The target was a transcriptional regulator of the AsnC family, or possibly one domain of it. Its binding site combined an exposed β-strand with the largely hydrophobic face of a neighbouring helix. The binder was a miniprotein of 63 residues. Every structure and outcome described here was predicted by computation, and no binding was measured.

Target sequence: MDAIDRQLIDLLRDNARLPYAELARQVGLSAPAVHERVGKLESSGVIQGYRAEIHPEAVGLPLTAVIGIVHDSSGDTDGILEALREHREIESCYFMAGEESFLCKARVKTISDLERLIIELNRVKGVARTRTAIALSTKWEGRSQSASMERQASAASPG

Starting binder: SLLEKLKGKKVAIIPDFPREASEKFIKKKWAEAEEIYKVAQENLDADEPVVVTLSWDPEEDKQ

The predicted pose of the binder on its target:
Amino acid sequence: MDAIDRQLIDLLRDNARLPYAELARQVGLSAPAVHERVGKLESSGVIQGYRAEIHPEAVGLPLTAVIGIVHDSSGDTDGILEALREHREIESCYFMAGEESFLCKARVKTISDLERLIIELNRVKGVARTRTAIALSTKWEGRSQSASMERQASAASPG
Amino acid sequence: SLLEKLKGKKVAIIPDFPREASEKFIKKKWAEAEEIYKVAQENLDADEPVVVTLSWDPEEDKQ
């Protein structure tokens, strides 16, 4: 992946609705050349997809929780992961180094929905314990390290 | 009451349950968590912190 590919990724991270003609103008290539490069980024899996970013409150999901999951001595973390995938409420799932096997972010409508999720997760085979931290608010999420942030960091430490 | 003591405070609520916790016990603790959460939502700008951990108690669970 070269410097042009990184520029295209940064532009698309900031606005995925940019037309190929605009991407081309910004990176100094023809629109067909950009189309080819973006297509390769998609087919190789570097670009995993495109999604609208939606405020969860606008779709009735105001409650956010971070859920730690500790696996039991059986060590069947694959079974836990498959069970976690069945819960749409879980938007992020990390396999952790440390006491907790998984750290998950969930978004739900109510405390009762969170209660139901925790009861279900506590019953998953291989789960020894759950620990939940209920978020009072989300300050930001999904912020990328764009090229503009890289240029700012380079300017602050030139050399 | 506990809820009165939490008024005006920045409340963190941490339910923490082992597999051995029964569904009945978890439901009881989540009912408590919901009441605490209502107070916490009223106090979002408070500076004084307090942590309420809702931990498993095997004696309470045996009821």

In the starting model, the binder's first strand, from Ile13 to Pro18, ran alongside target residues Ala128 to Ile134. The binder's second helix lay against target residues Ile111 to Ile119. Each step altered the baseline, meaning the best design so far, and was judged against it. All substitutions were in the binder, and residues numbered 63 or higher belong to the target.

## Step 1: Positions 11 and 14

The substitutions p.Val11Phe and p.Ile14Gln made the modelled interaction weaker. Both sat in the binder's strand, where Val11 had grazed the target's Leu136 and Ile14 had rested against Arg131. Added bulk at one position or the loss of a strand-favouring, branched residue at the other may have been responsible, but the variant could not be placed reliably on the target. The baseline was kept.

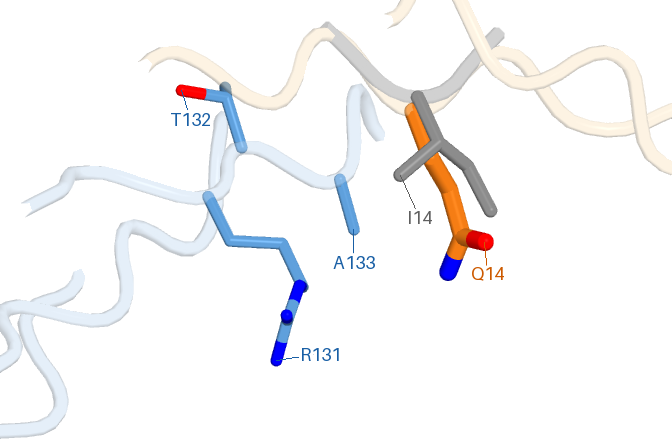
The p.Ile14Gln substitution near Arg131, Thr132 and Ala133, with the old side chain in gray, the new one in orange and target residues in blue. The close-ups each come from a single predicted structure, whose polar contacts are dashed; the discussion ignores those that don't recur across predictions.

## Step 2: Positions 26 and 27

Together, p.Ile26Met and p.Lys27Arg gave a better predicted binder, which became the baseline. In the binder's helix, Met26 kept isoleucine's contact with the target's Ile119 and also reached Asn122, plausibly because it is longer and more flexible. Arg27, like the lysine, lay against Glu115 and Ile119 and formed a salt bridge with Glu115. Their separate contributions were unknown.

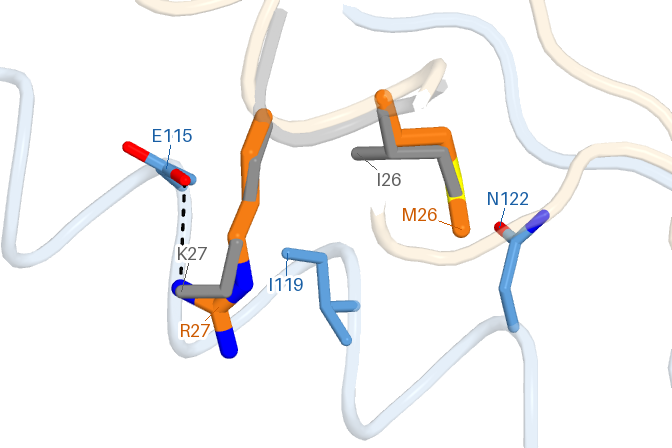
The p.Ile26Met and p.Lys27Arg substitutions beside target residues Glu115, Ile119 and Asn122.

## Step 3: Positions 30 and 34

With p.Trp30Arg and p.Glu34Phe, the predicted effect was strongly negative, and the baseline stood. From the binder's helix, Trp30 had covered the target's Ile111, Leu114, Glu115, Ile118 and Ile134, while Glu34 had touched Ile111. No dependable binding arrangement emerged. Placing a charge on this mostly nonpolar patch was a likely cost, although Phe34 may have contributed.

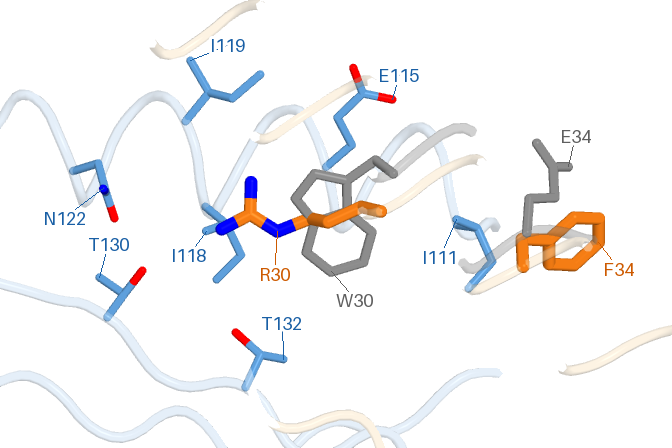
The p.Trp30Arg and p.Glu34Phe variant laid onto the earlier design's pose, near target residues Ile111, Glu115 and Ile118.

## Step 4: Positions 17 and 19

Introducing p.Phe17Tyr and p.Arg19Gln produced a much poorer predicted binder, which was discarded. The backbone of strand residue Phe17 had hydrogen-bonded to the target's Asn122 and Thr130. In the following loop, Arg19 had formed a salt bridge with Asp72 and hydrogen bonds to the backbone of Val127 and Ala128. Glutamine removed the charge and tyrosine added a hydroxyl, but the variant's position was too uncertain to show which mattered.

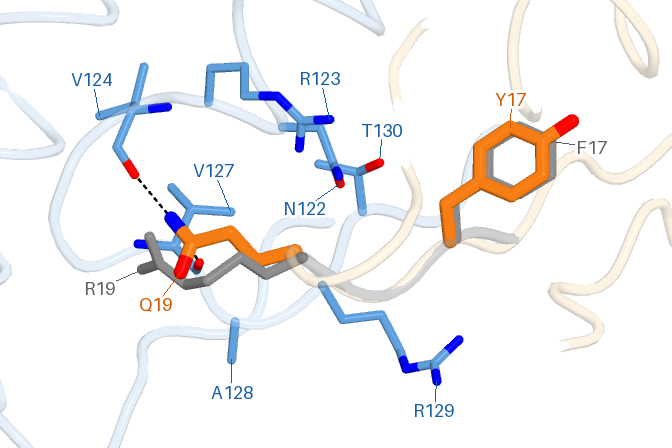
The p.Phe17Tyr and p.Arg19Gln substitutions with target residues Asn122, Val127, Ala128 and Thr130.

## Step 5: Positions 13 and 40

The modelled interaction became far weaker after p.Ile13Arg and p.Ala40Lys, so neither was retained. Ile13 had joined the target's Ile134 through both backbone pairing and side-chain contact, and helix residue Ala40 had only brushed Leu136. Long, charged side chains probably suited these hydrophobic neighbours badly, though the prediction offered no trustworthy complex to inspect.

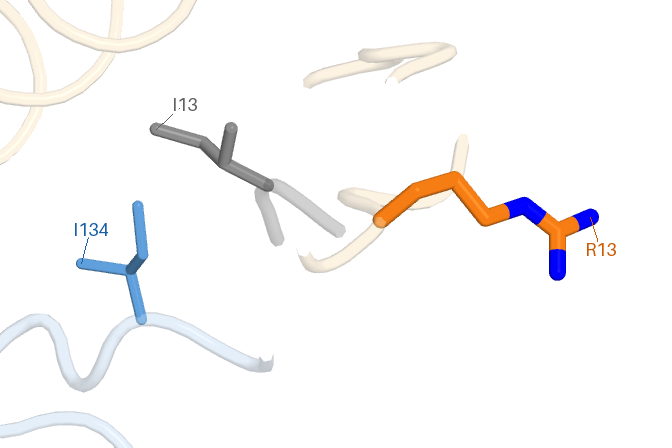
The p.Ile13Arg substitution beside the target's Ile134, with the variant laid onto the earlier design's pose.

## Step 6: Positions 15 and 18

The pair p.Pro15Tyr and p.Pro18Leu had a large negative predicted effect and was dropped. Within the strand, Leu18 reproduced proline's contacts with the target's Asn122 and Arg129. Tyr15 stayed paired with Thr132 and reached Ile134, but the binder's Ile13 and Trp30 lost their packing on Ile134, and Ile14 left Arg131. The bulky ring may have crowded its neighbours away.

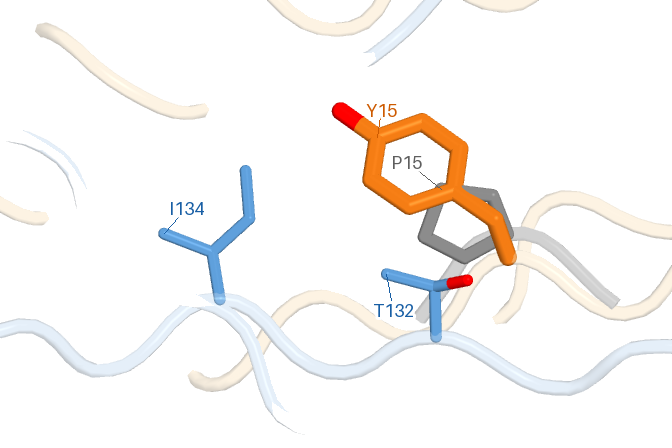
The p.Pro15Tyr substitution next to target residues Thr132 and Ile134.

## Step 7: Positions 15 and 41

A poorer predicted binder resulted from p.Pro15His and p.Gln41Lys, leaving the baseline in place. Helix residue Lys41 preserved glutamine's hydrogen bond to the backbone of the target's Leu136. His15 kept the backbone bond to Thr132 but no longer packed against it, suggesting that the polar ring fitted less snugly. The binder also lost contacts from Ile14 to Arg131 and Trp30 to Ile134, while Arg19 traded Asp72 for the backbone of Val124.

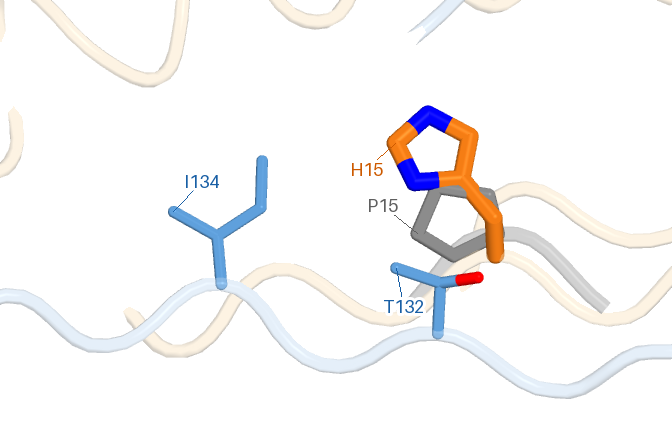
The p.Pro15His substitution with target residues Thr132 and Ile134.

## Step 8: Position 30

On its own, p.Trp30Phe made the modelled interaction stronger, and it was carried forward. Phe30 still covered the target's Ile111, Leu114, Glu115 and Ile118, though it no longer reached Ile134. Elsewhere, the binder's Arg19 exchanged its Asp72 salt bridge for a hydrogen bond to the Val124 backbone. The contacts did not explain the gain, but a smaller, wholly nonpolar ring may have settled more easily against the target helix.

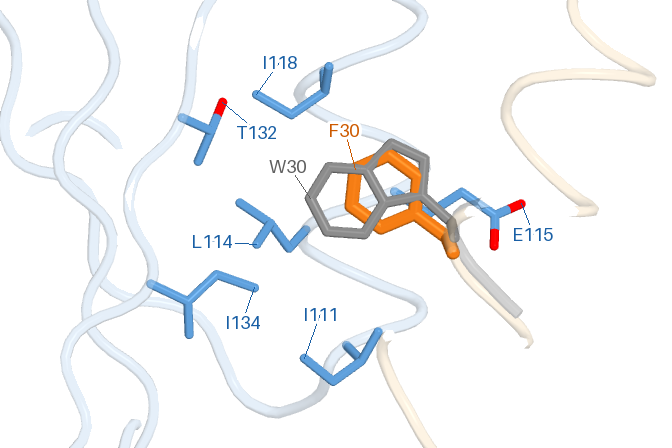
The p.Trp30Phe substitution among target residues Ile111, Leu114, Glu115, Ile118 and Ile134.

## Step 9: Positions 15 and 37

Combining p.Pro15Ser with p.Tyr37Arg left a far poorer predicted binder, which was set aside. Ser15 held the backbone bond to the target's Thr132 but gave up proline's packing on Thr132 and Ile134. In the helix, Tyr37 had spanned Leu63, Ile111 and Ile134, whereas arginine touched only Ile111. Both substitutions thus withdrew nonpolar contact, a probable cause. The binder also shifted, meeting the target's Leu136 with Ala12 and Pro49 instead of Gln41 and Leu44.

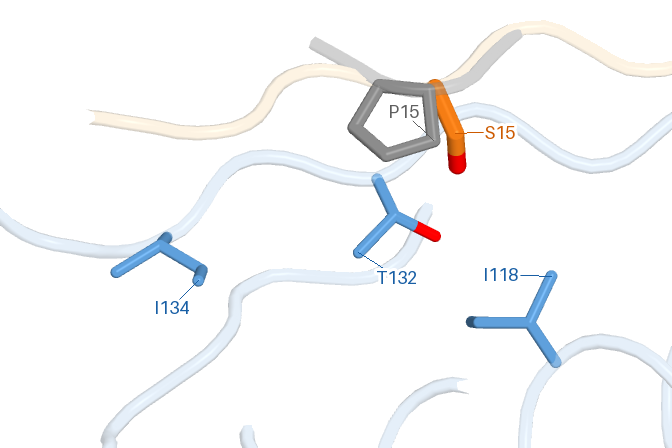
The p.Pro15Ser substitution near target residues Ile118, Thr132 and Ile134.

## Step 10: Positions 13 and 16

For p.Ile13Tyr and p.Asp16Tyr, the predicted effect was sharply negative, and the baseline remained. Tyr13 still touched the target's Ile134 but lost the backbone hydrogen bond to it. Tyr16 lay against Arg129 and Arg131, replacing aspartate's salt bridge to Arg129 with a hydrogen bond. Frayed strand pairing and the loss of a complementary charge could each have outweighed a new contact between the binder's Phe17 and the target's Ile118.

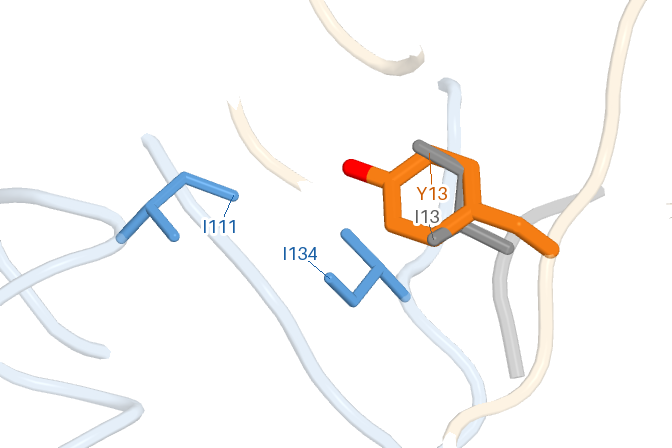
The p.Ile13Tyr substitution beside target residues Ile111 and Ile134.

## Step 11: Position 37

The single substitution p.Tyr37Lys weakened the modelled interaction and was not kept. Like arginine earlier, lysine reached the target's Ile111 but missed Leu63 and Ile134. The binder's Gln41 and Leu44 also let go of Leu136, although Phe17 gained contact with Ile118. A slender, charged chain apparently could not replace a broad ring across this hydrophobic cluster.

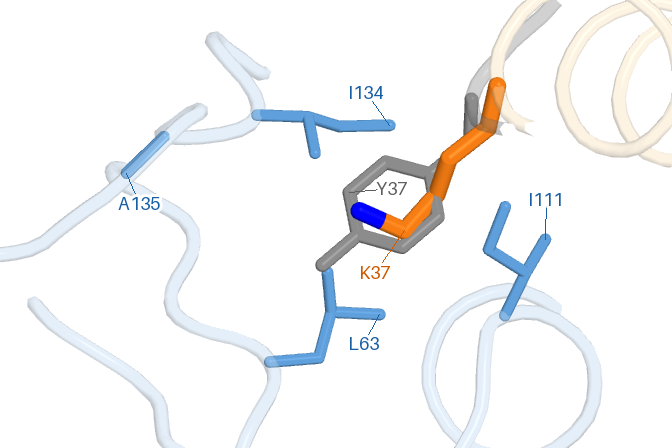
The p.Tyr37Lys substitution facing target residues Leu63, Ile111 and Ile134.

## Step 12: Positions 13 and 27

With p.Ile13Leu and p.Arg27His, predicted binding was essentially unchanged, and the baseline was retained. Leu13 preserved both the packing and the backbone bond with the target's Ile134, as suited a similar aliphatic residue. Arg27 had lain against Glu115 and Ile119, while histidine hydrogen-bonded to Glu115 but fell short of Ile119. The binder's Met26 also lost touch with Asn122. These changes were either minor or offset one another.

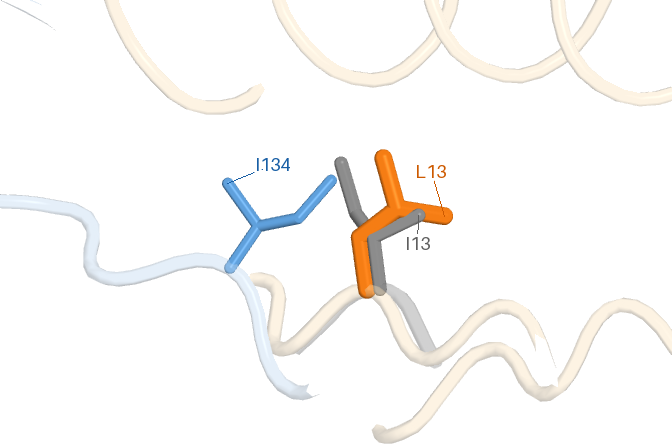
The p.Ile13Leu substitution against the target's Ile134.

## Step 13: Position 37

The predicted effect of p.Tyr37Phe was neutral, so tyrosine stayed. Phenylalanine covered the same target residues, Leu63, Ile111 and Ile134, and the binder's Gln41 lost its hydrogen bond to Leu136 without evident cost. Set beside the lysine result, this suggested that the ring mattered and the hydroxyl was dispensable.

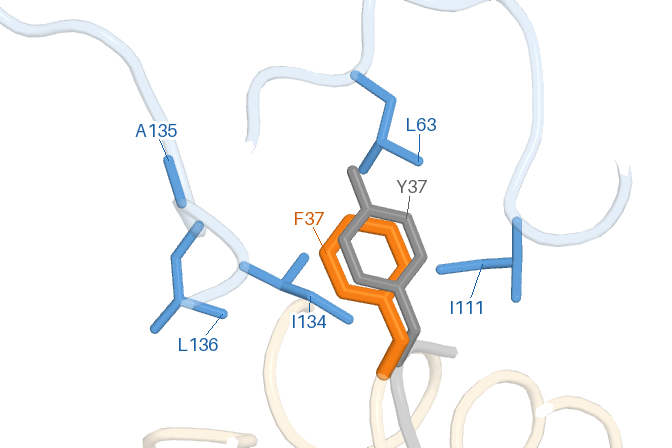
The p.Tyr37Phe substitution with target residues Leu63, Ile111, Ile134 and Leu136.

## Step 14: Positions 15 and 19

After p.Pro15Leu and p.Arg19Lys, the modelled interaction was stronger, and both entered the baseline. Leu15 kept the backbone bond to the target's Thr132 and packed on Ile134, though no longer on Thr132. Lys19 retained backbone bonds to Arg123 and Ala128 and settled against Ala128, giving up arginine's bonds to Val124 and Val127. The binder's Phe17 gained contact with Ile118. Leucine may have allowed a more regular strand than proline while remaining nonpolar, but neither substitution was tested alone.

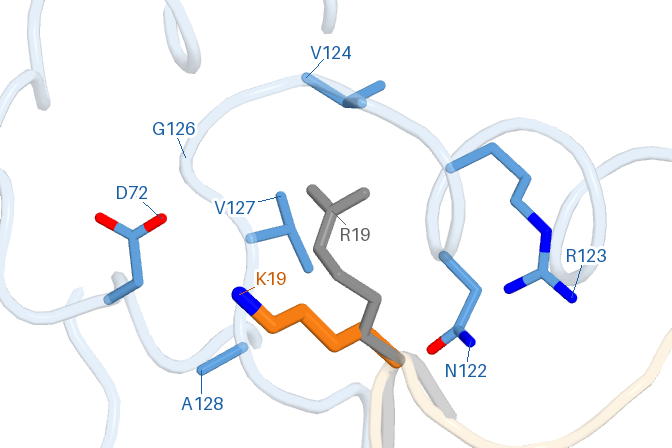
The p.Arg19Lys substitution near target residues Arg123, Val124, Val127 and Ala128.

## Step 15: Positions 15 and 34

The variant carrying p.Leu15Arg and p.Glu34Val was a much poorer predicted binder and went no further. Leu15 had rested on the target's Ile134, and Glu34 on Ile111. Arginine brought charge to a nonpolar site, and valine is less favourable in a helix than glutamate. Either explanation remained tentative, because the model found no convincing placement for the binder.

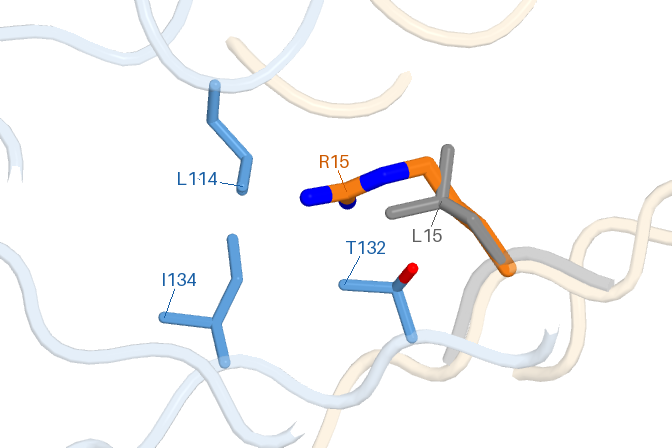
The p.Leu15Arg substitution beside target residues Leu114, Thr132 and Ile134.

## Step 16: Positions 14 and 15

Making p.Ile14Val and p.Leu15Gln had a negative predicted effect, and the baseline held. Val14 touched the target's Ala133, where isoleucine had touched Arg131. Gln15 added hydrogen bonds to Thr130 and Thr132 but lost leucine's packing on Ile134. Polar groups must shed water to bond at an interface, so the new bonds may not have repaid the lost hydrophobic contact.

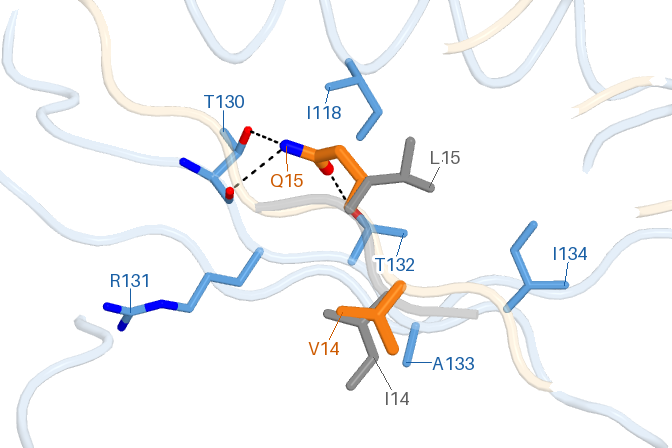
The p.Ile14Val and p.Leu15Gln substitutions along the target strand from Thr130 to Ile134.

## Step 17: Positions 30 and 37

The substitutions p.Phe30His and p.Tyr37His yielded a weaker modelled interaction and were discarded. Both helix positions kept a ring, but His30 lost the target's Leu114 and His37 lost Ile134. The binder's Leu15 also parted from Ile134. Aromatic character alone seemed insufficient, with the smaller, more polar histidines covering this surface less completely.

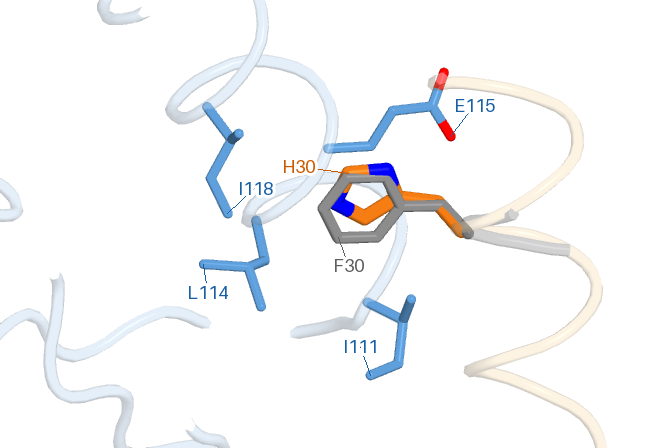
The p.Phe30His substitution among target residues Ile111, Leu114, Glu115 and Ile118.

## Step 18: Position 18

Predicted binding stayed about the same with p.Pro18Phe, and the baseline was kept. At the end of the strand, Phe18 matched proline's backbone bond to the target's Asn122 and its packing on Arg129. The binder's Lys19 gained a salt bridge with Asp72, without evident benefit. The position appeared to tolerate a much larger side chain.

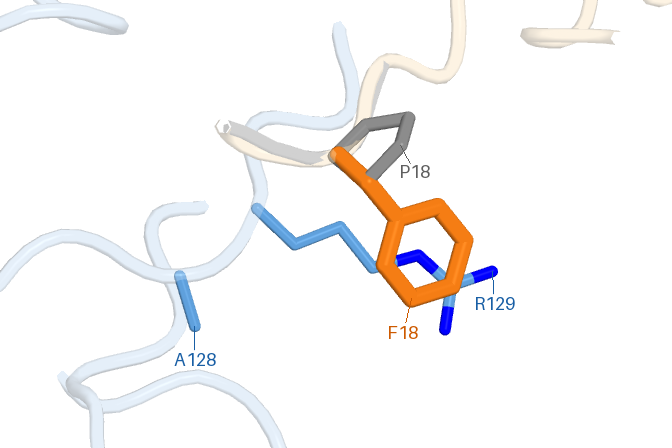
The p.Pro18Phe substitution next to target residues Ala128 and Arg129.

## The resulting design

The best design carried p.Pro15Leu, p.Arg19Lys, p.Ile26Met, p.Lys27Arg and p.Trp30Phe. It was a far better predicted binder than the starting sequence, and its interface was modelled with confidence.

Final binder: SLLEKLKGKKVAIILDFPKEASEKFMRKKFAEAEEIYKVAQENLDADEPVVVTLSWDPEEDKQ

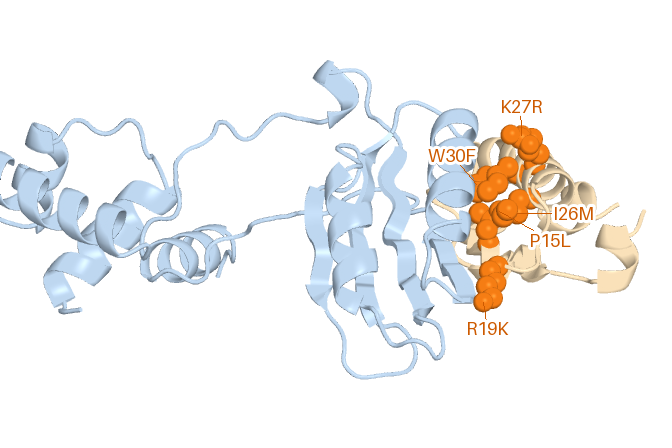
The whole final complex, with the target in pale blue, the binder in pale orange and the side chains that differ from the start as orange spheres.

The predictions favoured a binder strand whose residues 13, 15, 17 and 19 paired with the backbone of the target's Ile134, Thr132, Thr130 and Ala128. The best design placed aliphatic side chains at 13 and 15 against Ile134, Phe17 against Ile118, and Asp16 opposite Arg129. Position 18 accepted proline or phenylalanine. Lys19, Met26 and Arg27 were favoured only as members of pairs, the last two lying over the target's Ile119, with Arg27 complementing Glu115.

The clearest preferences lay in the binder's helix. Phenylalanine was favoured over tryptophan at 30, against the target's Ile111, Leu114 and Ile118, and either tyrosine or phenylalanine suited 37, across Leu63, Ile111 and Ile134. The predictions argued against lysine at 37 and, on the less direct evidence of paired substitutions, against charged or polar residues at 13, 15 and 30 and tyrosine at 13 or 15. Overall, they favoured intact strand pairing and well-fitted nonpolar side chains over extra hydrogen bonds or salt bridges.